# Reshaping a minibinder for a Natrialbaceae Tat signal sequence protein

A tyrosine sits on one of the target's strands, with several hydrophobic side chains of a 79-residue minibinder gathered around its ring. The target is a Natrialbaceae protein annotated as a Tat (twin-arginine translocation) pathway signal sequence, possibly just one domain of it.

Target sequence: MVSRRNLLTSIATLTSATLAGCSTFLEEESDRHYANMYNGAEKPHDFVVTVTNKAGETIFDHEYELGARSADENRIIDGTPREVTVTIDDTNPVQFPWAPRDGVGTYPEDGCSEGTSASLVIYYQMATEEEITPIYGCATVRDQ

Starting binder: SKRSFDIRELVVDFDEDEPEPEEVRKALEELKAEARRIHREYVEENGDPGARPAIIPIREKTEDGKFRLNLPVLLLSPQ

Co-folded model of the target and the binder:
Amino acid sequence: MVSRRNLLTSIATLTSATLAGCSTFLEEESDRHYANMYNGAEKPHDFVVTVTNKAGETIFDHEYELGARSADENRIIDGTPREVTVTIDDTNPVQFPWAPRDGVGTYPEDGCSEGTSASLVIYYQMATEEEITPIYGCATVRDQ
Amino acid sequence: SKRSFDIRELVVDFDEDEPEPEEVRKALEELKAEARRIHREYVEENGDPGARPAIIPIREKTEDGKFRLNLPVLLLSPQ
Repeated sequence: MVSRRNLLTSIATLTSATLAGCSTFLEEESDRHYANMYNGAEKPHDFVVTVTNKAGETIFDHEYELGARSADENRIIDGTPREVTVTIDDTNPVQFPWAPRDGVGTYPEDGCSEGTSASLVIYYQMATEEEITPIYGCATVRDQ
Repeated sequence: SKRSFDIRELVVDFDEDEPEPEEVRKALEELKAEARRIHREYVEENGDPGARPAIIPIREKTEDGKFRLNLPVLLLSPQ
């Protein structure tokens, strides 16, 4: 009776990998967002607008010097906005959350379509109890 | 980029301080239709301003404490 000799052939390996895993599942992080300041008053005003993310870091800070009935549009906010602070001339600041889904405007419930991103219009007027009206929409993302 | 604009206010006064929400919604839809007409006429005379902010309804009170709906139409200069 003879014992069998086994020859093991090990099969190596497998390198299959391609990680094309590039993440077809990872969306690009943090889109650009846009700020627009509208002075609806009949006289000039200065507006300081600051936007912070949820870590409290400033991701936008601009001083608008706007004449009567004048707007400054399409300034870039880079990052994920959380809170907006607006100071009109030298008055006390007004703060509000960055809230496109719960706010006034045309921002859709399921978010902006591909190639667009959330935009904020800050509308100032003197006709009501609230001088600042945040209005949310979608703007085309530009390559610049 | 900076540009100027004019404002045209479309106003509806109600006889109540808290009208039914459906009546407010219907009035707002009528104001939006008038706003689109005003914008179309503006474009025909002055050129297309491109993008503009969404229509902004403002809820106000009259001197008598009744509800007022105010829809400002922003007429932006062409770019």

That tyrosine is Y38. Nearby, the binder's first strand pairs with the target's R69, A71 and E73 through backbone hydrogen bonds. All structures and outcomes here are computed, not measured. Each candidate is compared with the baseline, the best design so far, and mutations always refer to the binder.

## K2→R and F5→Y

K2 rests on target L66 and D72, while F5 nestles among target Y38, N39, G40 and R69 to A71. What do two conservative swaps do?

Result: The pair is predicted to destabilize the complex severely, leaving no reliable pose. The added hydroxyl may not fit F5's niche, but R2 could also be responsible.

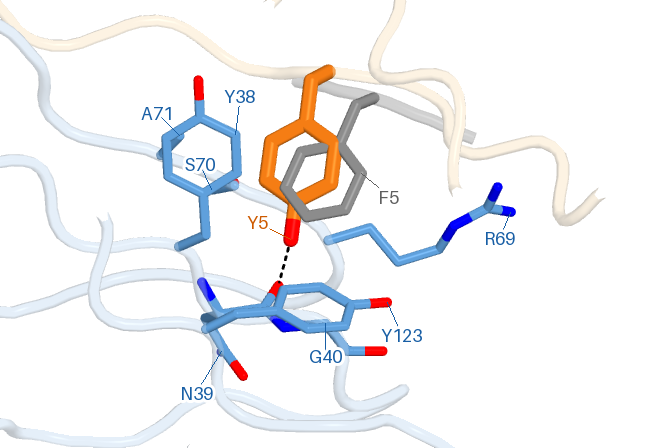
F5→Y near target Y38, R69 and Y123, with the old side chain gray, the new one orange and target residues blue. Dashes in these pictures mark polar contacts in a single prediction; a bond that most other predictions lack is treated as absent in the text.

## R3→A and F5→W

R3 forms a salt bridge with target E73, and F5 lies against the paired target strand. How does a shorter side chain fare alongside a larger ring?

Result: This is computed to be highly unfavorable, again without a trustworthy pose. The missing charge, the bulky indole or both could be to blame.

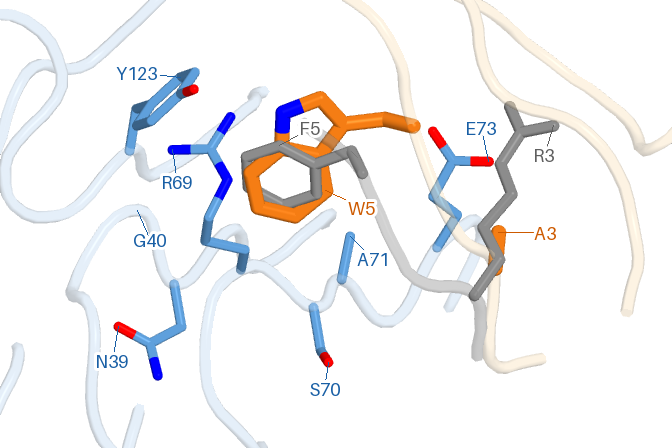
R3→A and F5→W beside target R69, A71 and E73.

## I7→V and A51→F

I7 touches target G40 and R69, and A51, in a loop, grazes target E73. What happens when one shrinks and the other grows?

Result: The mutations are predicted to destabilize the complex. The pose shifts, V7 keeps only R69, and F51 finds no lasting partner, so its added bulk apparently buys nothing.

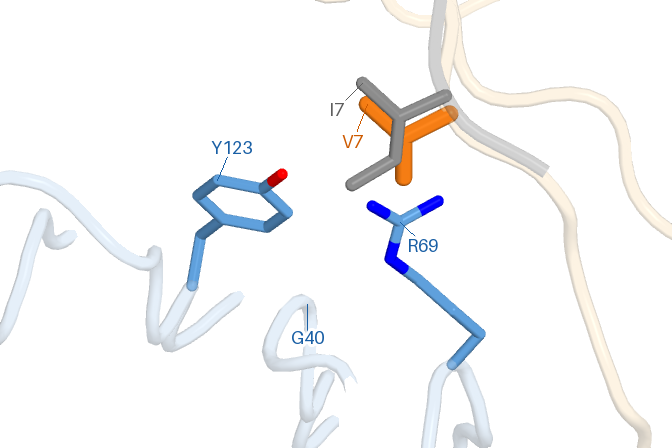
I7→V near target G40 and R69.

## A54→P

Loop residue A54 only brushes target G105, T106 and I135. Does proline suit this spot?

Result: Proline is predicted to stabilize the complex and joins the baseline. In a shifted pose, P54 packs against target Y38 and V121, while binder P53 and L76 leave Y38. Binder P57 also reaches target V104. The new ring probably supplies nonpolar surface while stiffening the loop.

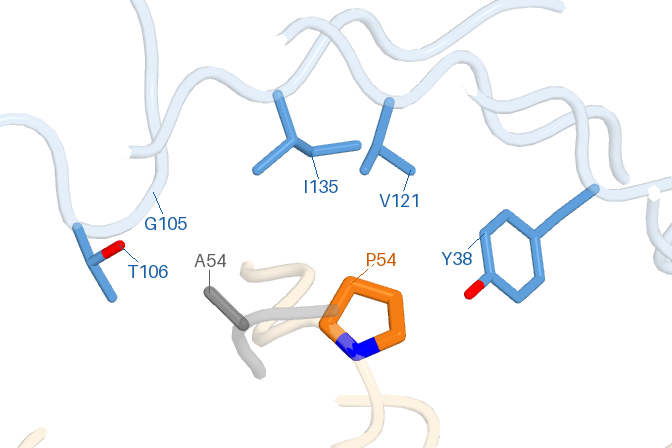
A54→P among target Y38, V121 and I135.

## S4→N and P72→T

S4 barely reaches target R69 and S70, and P72, on the third strand, leans on target Y123. What do asparagine and threonine bring?

Result: The pair is computed to be favorable, and both carry forward. N4 hydrogen-bonds to S70, and T72 retains Y123. The longer amide may help, as may a residue better suited to a strand than proline; their shares are unknown.

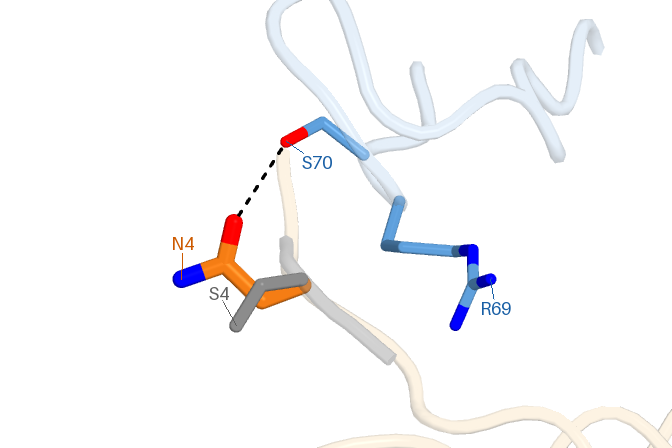
S4→N beside target R69 and S70.

## R59→L

R59, on the second strand, has no persistent target contact in this baseline. Does its identity matter?

Result: Leucine is predicted to destabilize the complex. It finds no partner either, and contacts rearrange elsewhere. Losing a positive charge near an acidic target is one possible cause.

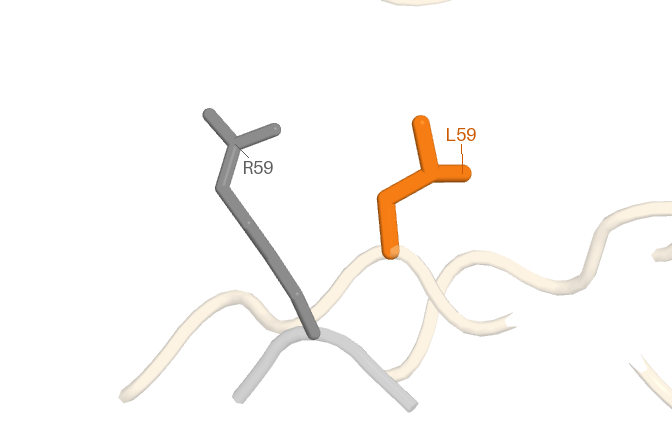
R59→L, with no target residue close enough to draw.

## E60→Q

E60 lies against target T128. What does neutralizing it do?

Result: The swap is computed to be unfavorable. Q60 loses that contact despite its similar size, hinting that the charge helps position this stretch.

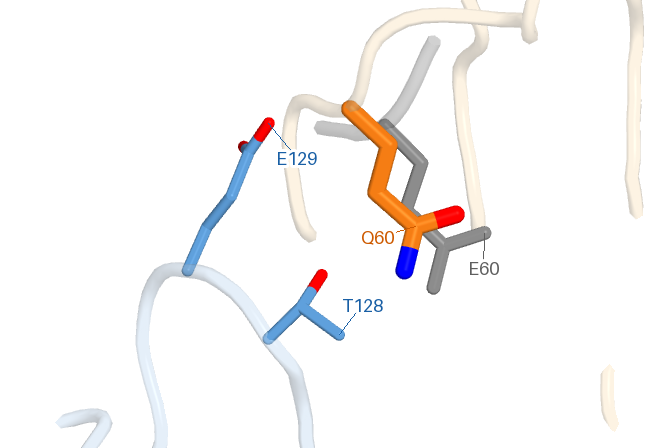
E60→Q near target T128 and E129.

## K2→I and T62→L

K2 now hydrogen-bonds to the backbone of target E65 and touches target D72, while T62 has no stable partner. How do hydrophobic replacements fare?

Result: Together they are predicted to destabilize the complex. I2 packs on target L66 and D72 but lacks the hydrogen bond, and L62 stays unengaged. Lysine may suit these acidic surroundings better, though neither mutation is tested alone.

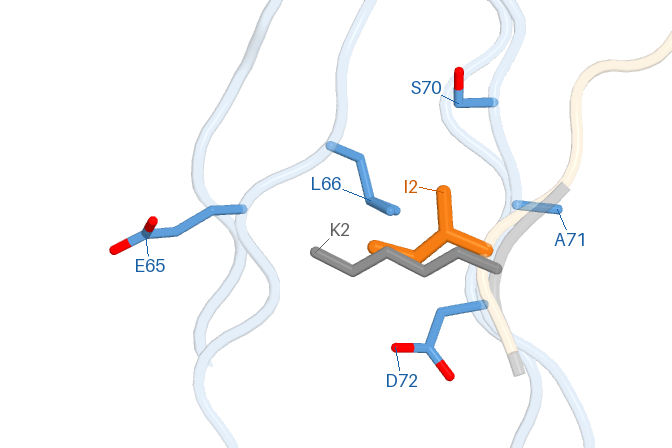
K2→I beside target E65, L66 and D72.

## P57→L

P57 sits against target V104. What does a longer, more flexible side chain do here?

Result: The computed effect is strongly unfavorable. L57 hardly reaches V104, suggesting that proline's backbone geometry matters more than hydrophobic bulk.

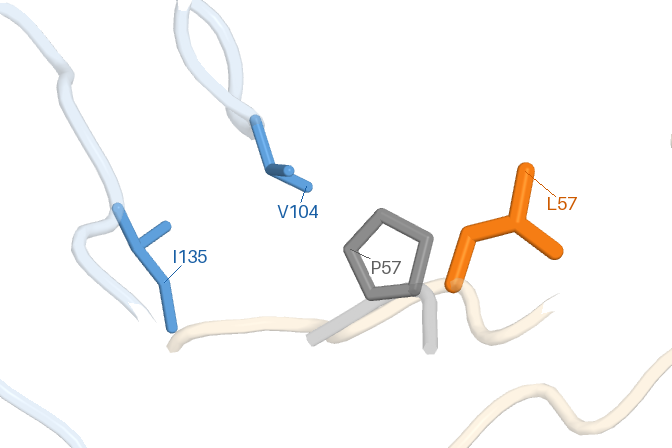
P57→L near target V104 and I135.

## R3→H and E60→Q

R3 bonds to the backbone of target A71 and forms a salt bridge with target E73, while E60 touches target T128. What if both charges go?

Result: A large destabilization is predicted. The pose shifts, Q60 disengages, and H3 keeps the backbone bond but not the salt bridge. Since E60→Q alone costs less, losing arginine probably adds to the damage.

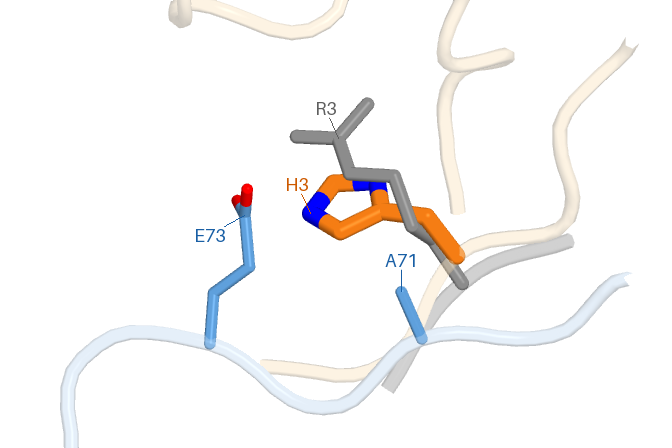
R3→H beside target A71 and E73.

## L74→A

L74, on the third strand, contacts target Y38 and Y123. What follows from trimming it?

Result: Alanine is predicted to stabilize the complex and enters the baseline. A74 touches only Y38, and several contacts elsewhere fade. Leucine may have crowded the tyrosines, but the contacts alone do not explain the gain.

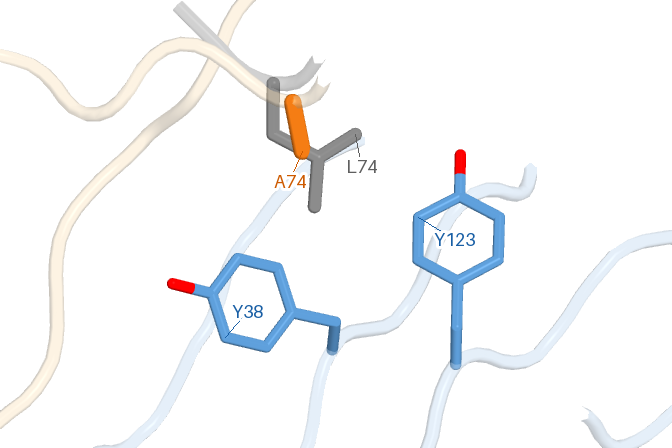
L74→A beside target Y38 and Y123.

## K2→E and F5→N

K2 meets target E65, L66 and D72, and F5's niche now includes target Y123. How do a charge reversal and a small polar residue fare?

Result: They are computed to be very unfavorable, and no dependable pose emerges. E2 would face acidic neighbors, and N5 would leave the ring's space underfilled. Either might be enough.

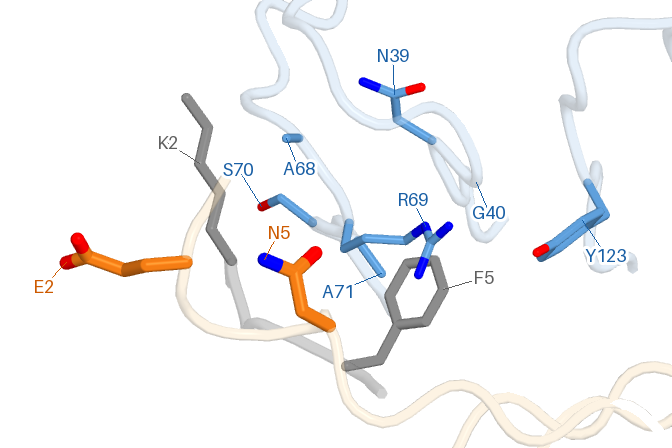
K2→E and F5→N laid onto the earlier design's pose, near target R69, A71 and Y123.

## I55→F and S77→Y

I55 skims target I135, and loop residue S77 makes no regular target contact. What do aromatics do at these margins?

Result: The combination is predicted to stabilize the complex and becomes the baseline. Neither ring gains a target contact, but binder N4 now hydrogen-bonds to the backbone of target A68 and R69. The benefit may be indirect, through the binder's own packing.

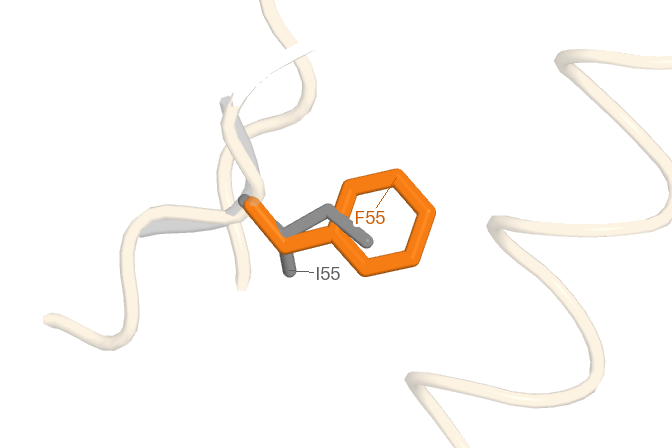
I55→F, with no target residue close enough to draw.

## T72→L

By now T72 only grazes target Y123. What does leucine's extra reach do?

Result: It is computed to be sharply unfavorable. L72 does pack on Y123, but binder I58 loses target Q125. The extra bulk may nudge the neighboring strand out of place.

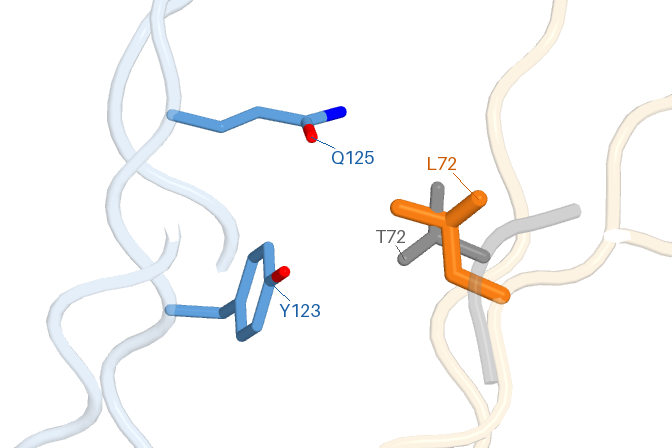
T72→L near target Y123 and Q125.

## F5→L and P57→I

F5 fills the niche between target Y38, R69 and Y123, and P57 meets target V104. Can branched aliphatic residues stand in for these rings?

Result: The pair is predicted to destabilize the complex greatly. The pose shifts, L5 loses target N39, G40 and Y123, and I57 barely meets V104. Both sites plausibly contribute, and replacing P57 with leucine is already costly on its own.

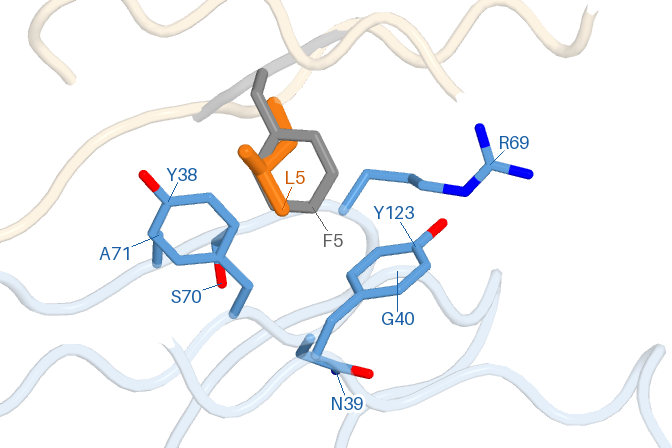
F5→L among target Y38, N39, G40 and Y123.

## R59→K

In this baseline, R59 engages target E130 through packing, a backbone hydrogen bond and a salt bridge. How does lysine compare?

Result: Predicted stability is essentially unchanged, and the baseline keeps arginine. K59 makes no lasting contact, so the bridge appears dispensable. Given leucine's earlier result, overall charge may be what counts.

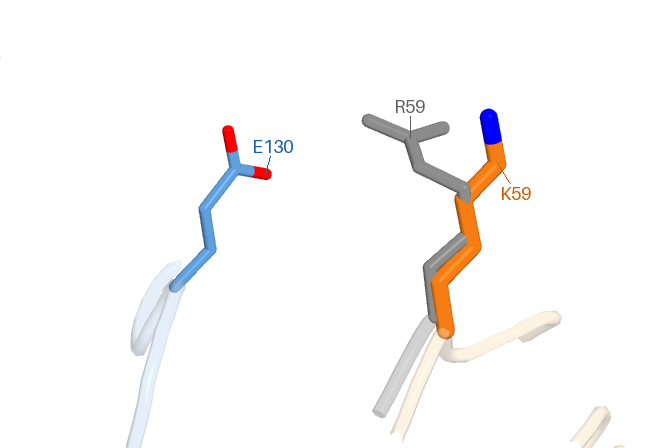
R59→K near target E130.

## What this target wants

The best design carries S4→N, A54→P, I55→F, P72→T, L74→A and S77→Y. Its modelled interface is confident, and its complex is predicted to be far more stable than the starting one.

Final binder: SKRNFDIRELVVDFDEDEPEPEEVRKALEELKAEARRIHREYVEENGDPGARPPFIPIREKTEDGKFRLNLTVALLYPQ

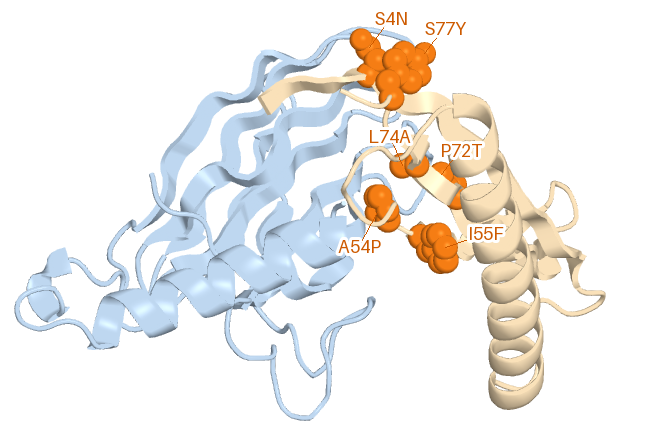
The final complex, with the target pale blue, the binder pale orange and mutated side chains as orange spheres.

The predictions favor a first strand paired with target R69 to E73. Along it, binder K2 and R3 face acidic residues, N4 offers hydrogen bonds, and F5 fills the niche beside target Y38. Every candidate replacing F5 fares much worse, although each carries a second mutation.

Elsewhere they favor compact shapes: binder P54 and A74 against target Y38, and P57 against target V104, with I56 covering target Y123, T133 and I135. They also favor a positive charge at binder position 59, glutamate at 60 and, as a pair, aromatics at 55 and 77. They disfavor leucine at 57, 59 and 72, and prefer alanine to it at 74, so extra hydrophobic bulk is no dependable route to a better interface.